# Fitting a minibinder to KdgF

KdgF is a pectin degradation protein from Vibrio. The site considered here spans several strands and their connecting loops, where hydrophobic side chains lie among charged ones.

The target sequence, which may be one domain of the protein: MHKFFSADEHPWEQVSQGIKRKVVGFTDDLMAAHLCYDKGASGVIHRHEIHDQIVYVVSGRFEAIVDGERRELKAGDAFMVKKLLDHGTKALEQDSVLLDIFSPSREDLLS

The starting 65-residue minibinder: NEEQELAMFAPNIRKYLEEERAKGTSKEEAQARGRAFAELMWKDDAELRARHLETFERVLDRVFA

Modelled complex:
């Protein structure tokens, strides 16, 4: 478990077409990850059964759908998703970055 | 451009649908959620929306065949 995160020392891992990820850090109760998108790439609409989530826009611009409502978000904006609610994102600019925060930690991202 | 966007969407929605099927989500539930996503995400461009919906439905039928 890392005490520090240095972005330039962690490689991106491809998640899906046009979307890559780095785990920033985690404990049993908390996890954060960066996601970087190609312009127009869509995050898959999905829900988490046991995790609450905050998504914070680090840079660029996204369209976000949360529980049936769409909003454009820019750097500094965020959305919150309780477990079991559908959400998804699409990047409006190349190399748009968001920070995903989960509680509890997502063990599937650690393997 | 729009062609690149659609080219990324098809494999990404296939991955989503395969994961939902593996979790036991019904075809009907997966269809409703994916259609609602596309209707809303591309609500401002009817042509692009229609192309995304066509792609989604095609992939849905293949995954849940």
């Amino acid at each position: 478990m890392h005490k520090f995160f240095s972005a330039d020392e962690h490689p991106w891992e491809q998640v899906s077409q046009g979307i890559k990820r780095k785990v920033v850090g985690f404990t049993d109760d908390l996890m954060a990850a960066h996601l970087c998108y190609d312009k127009g790439a869509s995050g898959v609409i999905h829900r988490h059964e046991i995790h609450d989530q905050i998504v914070y826009v680090v840079s660029g611009r996204f369209e976000a759908i949360v529980d049936g409502e769409r909003r454009e978000l820019k750097a500094g904006d965020a959305f919150m998703v309780k477990k079991l609610l559908d959400h998804g994102t699409k990047a409006l600019e190349q190399d748009s970055v968001l920070l995903d925060i989960f509680s509890p930690s997502r063990e599937d991202l650690l393997s | 451009n729009e062609e690149q966007e659609l080219a990324m969407f098809a494999p990404n929605i296939r991955k989503y649908l395969e994961e939902e099927r593996a979790k036991g989500t019904s075809k009907e539930e997966a269809q409703a959620r994916g259609r609602a996503f596309a209707e809303l995400m591309w609500k401002d461009d009817a042509e692009l929306r229609a192309r995304h919906l066509e792609t989604f439905e095609r992939v849905l039928d293949r995954v849940f065949a």

All structures and binding outcomes here are computational predictions, not measurements. Each candidate mutates the binder and is compared with the current lead, initially the starting design.

## Where the helices meet the target

The binder's first helix runs past target Gln17 and Val44, and its second crosses target Ile65.

Is predicted binding diminished by Y16W, E29D and L40E? Binder Tyr16 rests on target Val44 and Ile45, Glu29 grazes target Arg47, and Leu40 lies against target Ile65, Gly68, Glu69 and Arg70. Yes, sharply, and no reliable binding arrangement emerges. A carboxylate near target Ile65 and Glu69 may be costly, though the mutations cannot be separated.

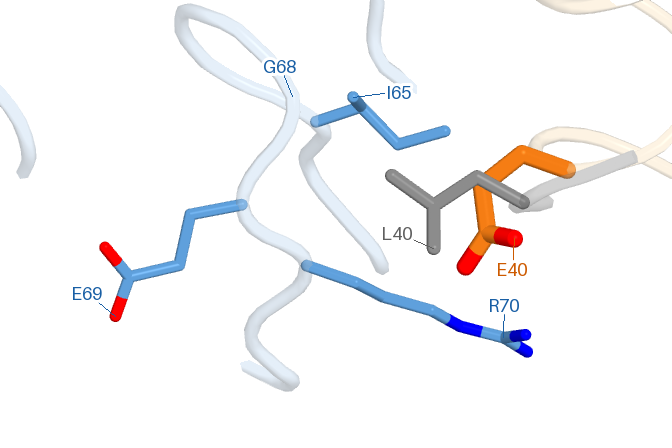
L40E beside target Ile65, Gly68, Glu69 and Arg70, with the old side chain gray, the new one orange and target residues blue. Here and below, any dashes link polar atoms that lie close in one sampled model; a bond that most other predictions lack is treated as absent in the text.

Would N12H, K15E and E29N compromise the binder's hold? Its Asn12 and Lys15 hydrogen-bond to the target backbone at Gln17 and Val15 respectively, while Glu29 skims target Arg47. Yes, the predicted hold weakens. His12 keeps its backbone bond and adds bonds to target Ser16 and Ser42, but Glu15 and Asn29 make no lasting contact. Losing the Val15 bond may outweigh those gains.

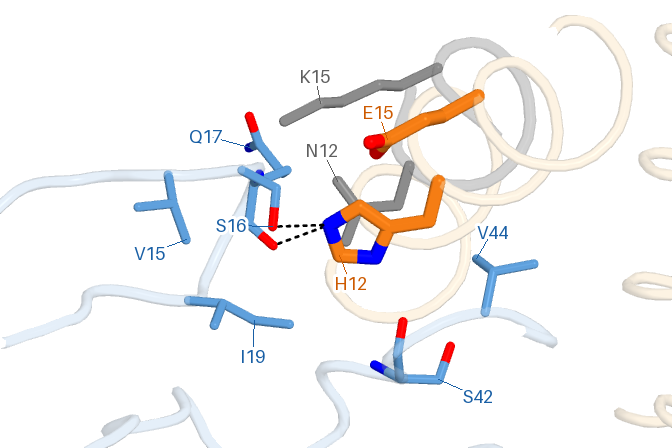
N12H and K15E near target Val15, Ser16, Gln17 and Ser42.

Would ordering N12T with F37M give me a better binder? Binder Asn12 meets target Ser16 and Gln17, and Phe37 sits on target Ile45, Ile65 and Gly88. No, a much worse one is predicted, with no dependable placement. Flexible methionine may fill that hydrophobic patch poorly, or threonine may miss the backbone bond.

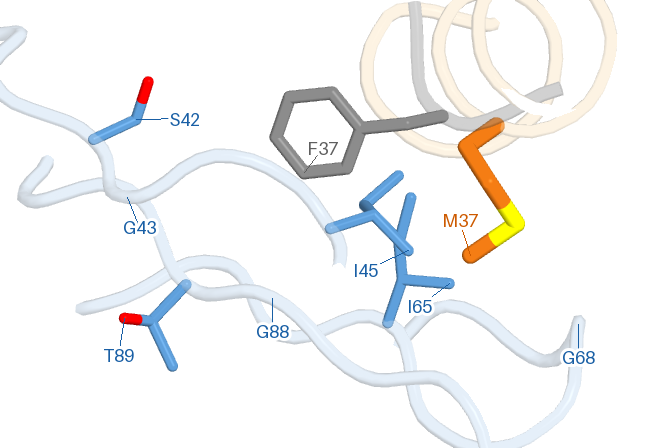
F37M among target Ile45, Ile65 and Gly88.

Do E5H, R33H and M41H diminish predicted binding? Binder Glu5 and Arg33 form salt bridges with target Lys90 and Asp86 respectively, and Met41 nestles among target Glu63, Ile65, Thr89 and Lys90. Yes, severely, leaving the complex uncertain. Histidine is short and mostly neutral, so it probably replaces neither the charges nor methionine's reach.

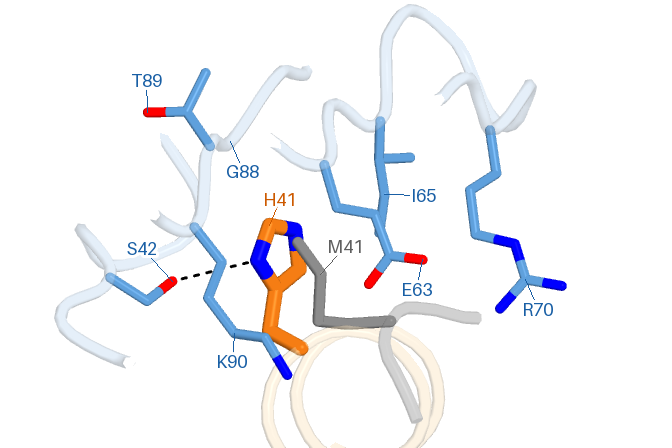
M41H near target Glu63, Ile65, Thr89 and Lys90.

Would K27R with L40E loosen the hold? Binder Lys27 has no regular target contact, while Leu40 covers target Ile65 and the Gly68 turn. Yes, the predicted loss is large, with no credible docking. Since Lys27 lies outside the interface, suspicion falls on Glu40.

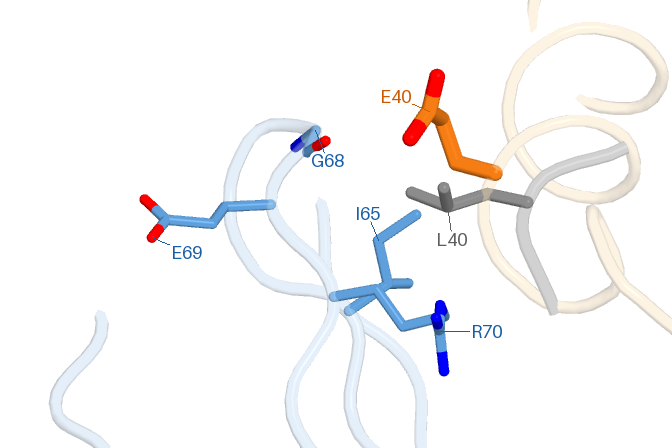
L40E against target Ile65, Gly68, Glu69 and Arg70.

## The target's Val44 loop and Ile65 patch

Would P11Q with Y16H be a better binder to order? Binder Pro11 touches target Gln17, and Tyr16 leans on target Val44 and Ile45. Yes, it is predicted to be better and becomes the current lead. Gln11 hydrogen-bonds to target Gln17, while His16 contacts target Val44 and His46 and bonds to the Ile45 backbone. Either bond could help, as could removing a proline from a helix.

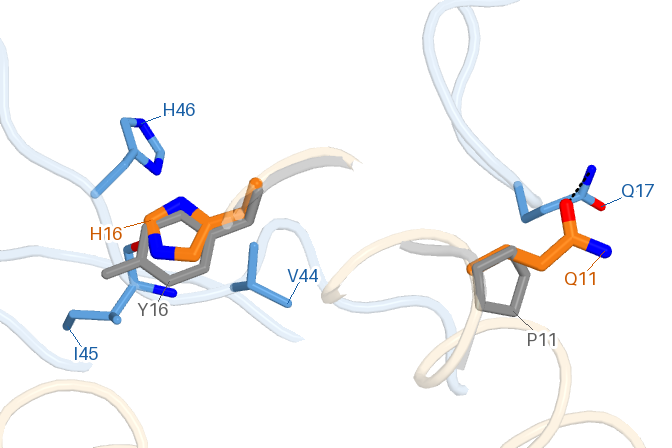
Y16H and P11Q with target Gln17, Val44, Ile45 and His46.

Is predicted binding reduced by F9M and F37Y? Both binder phenylalanines touch target Val44 in this lead, and Phe37 also meets target Ile45, Ile65 and Gly88. Yes, greatly, and the binder finds no convincing position. Tyrosine's hydroxyl may suit the greasy patch poorly, though losing the Phe9 ring could also matter.

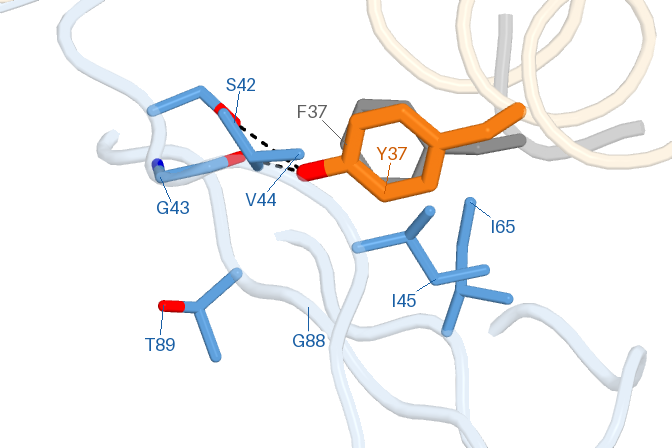
F37Y among target Val44, Ile45, Ile65 and Gly88.

Would K23Y, E29R and L40F compromise the hold? Binder Lys23 brushes target Arg47 and Glu49, Glu29 now pairs with that arginine, and Leu40 covers target Ile65. Yes, badly by prediction, with no trustworthy complex. Arg29 would turn attraction into repulsion, and Phe40 may be too bulky.

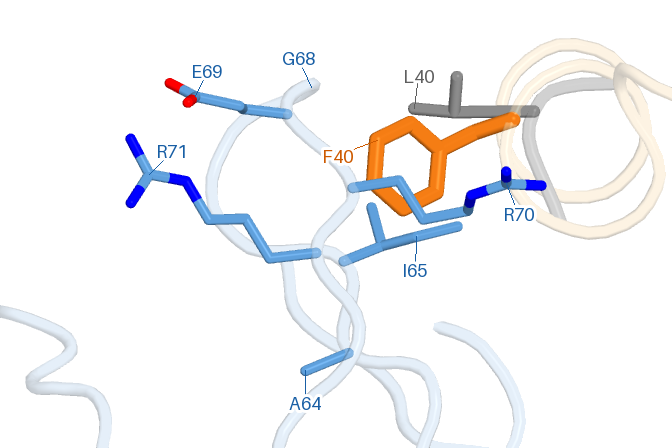
L40F, laid onto the earlier design's pose, near target Ile65, Gly68 and Arg70.

Would ordering K15I with M41L get me a better binder? Binder Lys15 bonds to the target's Val15 backbone, and Met41 reaches target Glu63, Ile65, Thr89 and Lys90. No, a far worse one is expected. Ile15 touches target Ser16 but cannot make the old bond. Leu41 loses target Glu63 and Thr89, and binder Trp42 leaves target Lys90. Both substitutes seem to lack the necessary reach.

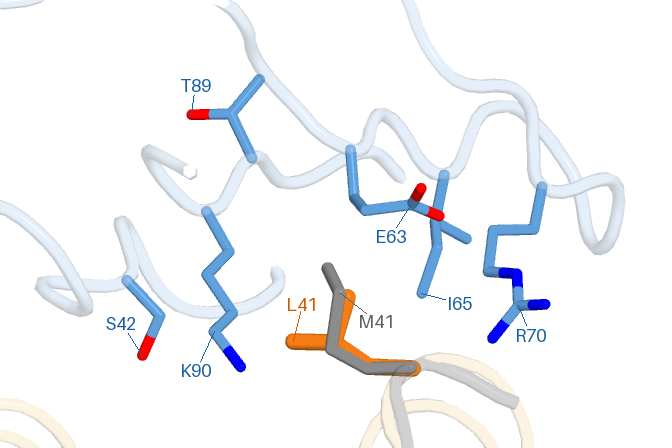
M41L beside target Glu63, Ile65, Thr89 and Lys90.

Is predicted binding diminished by Q4R, K15Q and H16W? Binder Gln4 has no stable partner, Lys15 bonds to target Val15, and His16 bonds to target Ile45. No, it is enhanced, and all three mutations enter the lead. Arg4 forms a salt bridge with target Asp38, and Gln15 preserves its backbone bond. Trp16 keeps the Ile45 bond while laying a broader ring on target Val44 and Ile45. The new bridge and larger ring may share the credit. Trp16's presence here also points toward its companions as the first candidate's problem.

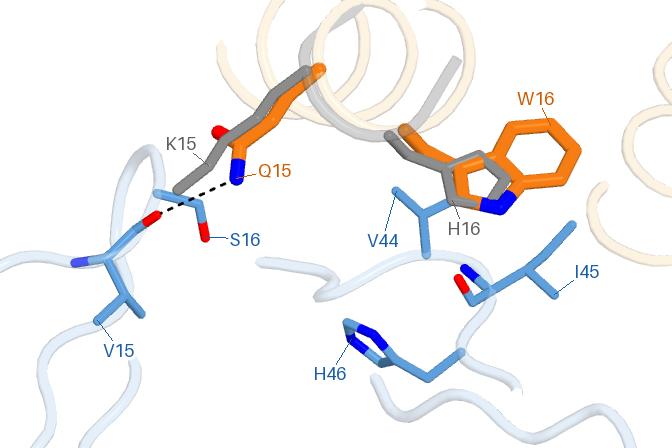
H16W and K15Q with target Val15, Val44, Ile45 and His46.

Would L40I, K43R and F56V weaken the hold? Binder Leu40 spans target Ile65 and Gly68 through Arg70, Lys43 lies against that arginine, and Phe56 makes no sustained target contact. Unlikely; the predicted hold tightens, and this becomes the current lead. Ile40 gives up target Glu69 but keeps its other contacts, and Arg43 still faces a like charge. Elsewhere, binder Phe9, Arg33 and Phe37 pick up contacts with target Val44, Arg47 and Ser42 respectively. The helices may seat better, but no single mutation clearly explains it.

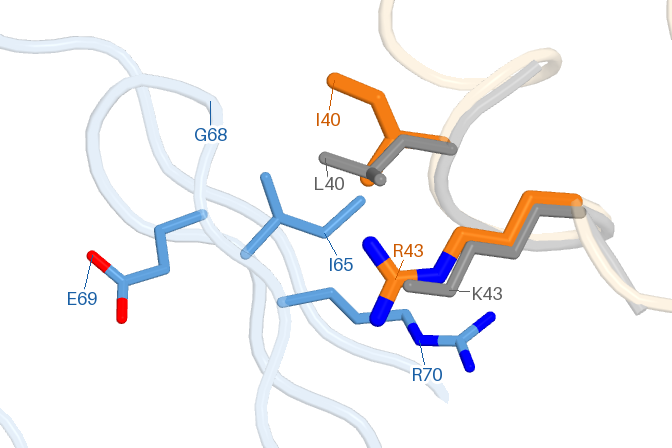
L40I and K43R near target Ile65, Gly68, Glu69 and Arg70.

## The central contacts and their charged rim

Would E29L, I40F and M41Q make a better binder? Binder Glu29 pairs with target Arg47, while Ile40 and Met41 both touch target Ile65. No, the prediction is far worse and yields no settled arrangement. Losing a salt bridge, crowding position 40 and making position 41 polar could each hurt.

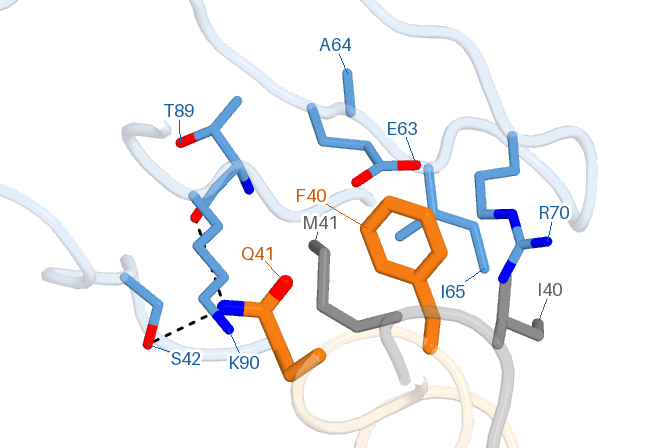
M41Q and I40F near target Glu63, Ile65, Arg70 and Lys90.

Do M8Q, E29W and R33K lower predicted binding? Binder Met8 contacts target Gln17 and Ala41, Glu29 pairs with target Arg47, and Arg33 touches that arginine while bridging to target Asp86. Yes, steeply. Gln8 loses target Ala41, and Trp29 meets target Arg47 without a complementary charge. Lys33 keeps its bridge, but binder Glu5 loses its own to target Lys90. A new pairing of binder Glu20 with target Arg47 apparently cannot compensate.

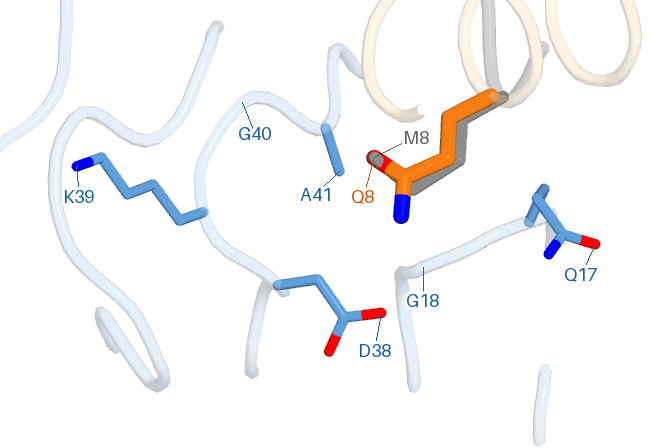
M8Q near target Gln17, Gly40 and Ala41.

Would F9E, N12D and D44S undermine the hold? Binder Phe9 touches target Val44, Asn12 bonds to the target backbone at Gln17 and Ser42, and Asp44 pairs with target Arg70. Yes, a heavy loss is predicted, with no reliable fit. Glu9 would put charge against a hydrophobe, Asp12 lacks asparagine's side-chain donor, and Ser44 cannot form a salt bridge.

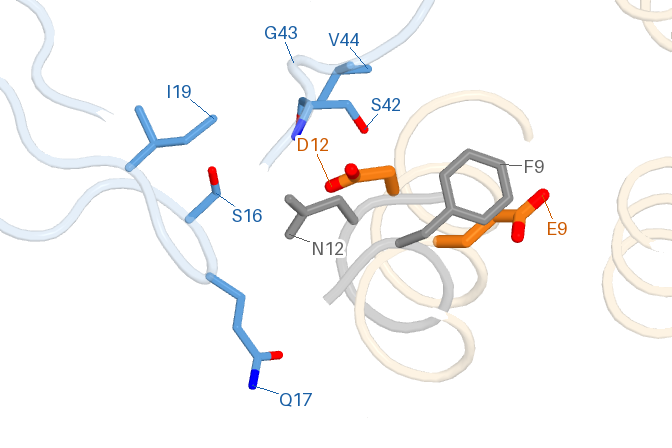
N12D and F9E near target Ser16, Gln17, Ser42 and Val44.

Would I get a better binder by ordering R33K with I40F? Binder Arg33 meets target Arg47 and Asp86, and Ile40 rests on target Ile65, Gly68 and Arg70. No, a much poorer one is predicted, its placement unresolved. Every candidate with Phe40 has fared badly, which suggests limited room, although Lys33 may contribute.

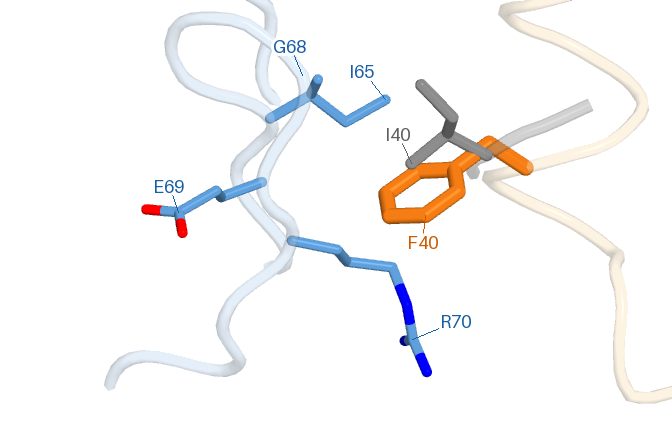
I40F against target Ile65, Gly68 and Arg70.

Is predicted binding diminished by N12L, I13V and M41L? Binder Asn12 bonds to the target backbone, Ile13 touches target Val44, and Met41 extends to target Thr89. Yes, drastically, and no clear complex forms. Leu12 has no side-chain hydrogen-bonding group, while Val13 and Leu41 may both fall short of their partners.

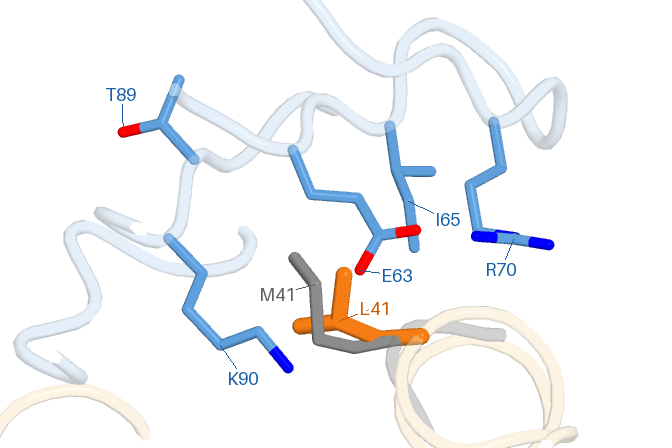
M41L among target Glu63, Ile65, Thr89 and Lys90.

Would E5S, Q11R and R33I compromise the hold? Binder Glu5 and Arg33 bridge to target Lys90 and Asp86, and Gln11 touches target Gln17. Yes, the modelled hold is far weaker. Ser5 only grazes target Gly40, Arg11 stays on target Gln17, and Ile33 meets target Asp86 without a charge. Losing both salt bridges is the likely cost, alongside binder Phe9 slipping off target Val44 and Trp16 losing its packing against target Ile45.

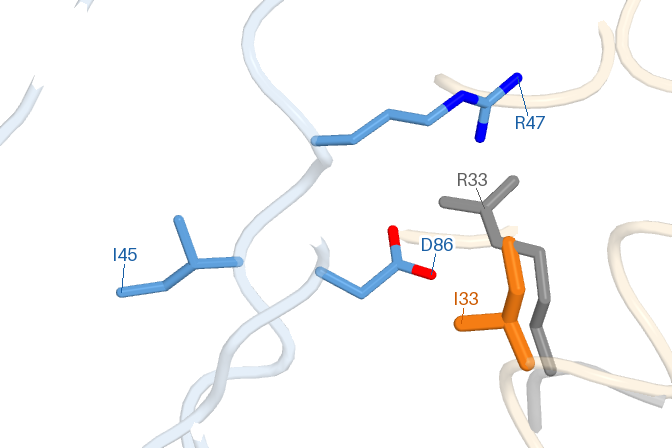
R33I near target Ile45, Arg47 and Asp86.

Would ordering R33W, F37Y and I40T give me a better binder? Binder Arg33 pairs with target Asp86, Phe37 covers the patch from target Ser42 to Gly88, and Ile40 meets target Ile65, Gly68 and Arg70. No, a far worse one is predicted. Trp33 touches target Arg47, but the Asp86 bridge goes, as does binder Glu29's bridge. Tyr37 bonds to target Ser42 yet loses Gly88, and Thr40 packs only against target Ile65. One new hydrogen bond probably cannot repay those losses.

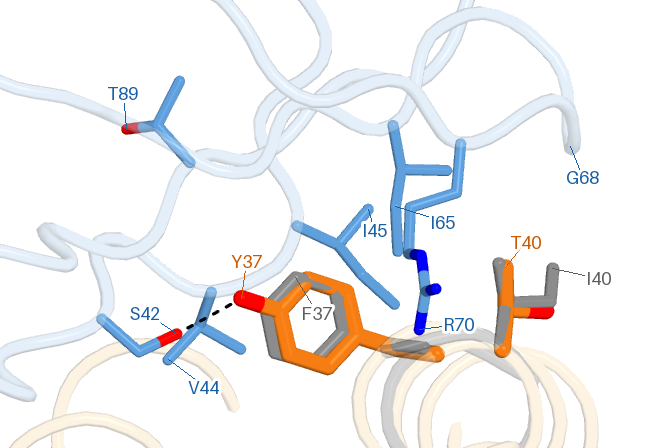
F37Y and I40T near target Ser42, Ile45, Ile65 and Arg70.

## What KdgF wants from a binder

The best design carries Q4R, P11Q, K15Q, Y16W, L40I, K43R and F56V. It is predicted to bind far better than the start, with a confidently modelled interface.

Its sequence: NEERELAMFAQNIRQWLEEERAKGTSKEEAQARGRAFAEIMWRDDAELRARHLETVERVLDRVFA

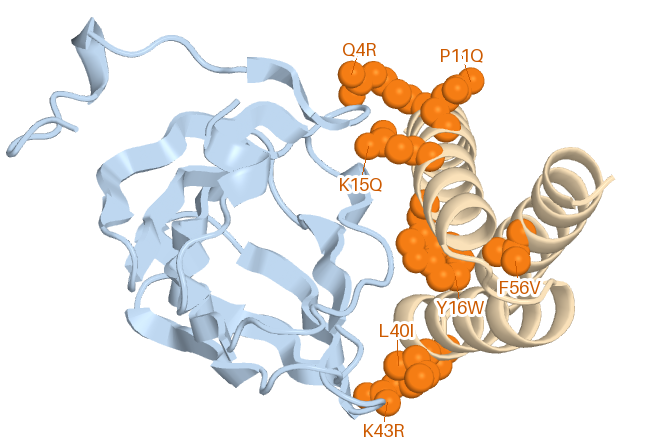
The final complex, with the target pale blue, the binder pale orange and side chains that differ from the start as orange spheres.

Because mutations came in groups, single-position preferences remain inferences. The predictions favor a hydrophobic center: binder Phe37 on target Ile45 and Ile65, a medium aliphatic side chain such as isoleucine at 40, and a long methionine at 41. Binder Phe9, Ile13 and Trp16 cover target Val44.

They also favor hydrogen bonds to the target backbone, supplied by binder Asn12, Gln15 and Trp16. Around the rim, they favor complementary charges: binder Arg4, Glu5, Glu29, Arg33 and Asp44 opposite target Asp38, Lys90, Arg47, Asp86 and Arg70 respectively.

The changes to avoid, by these predictions, are polar or aromatic side chains at binder position 40, methionine or tyrosine at 37, shorter or polar replacements at 41, and substitutions that give up a backbone bond or salt bridge.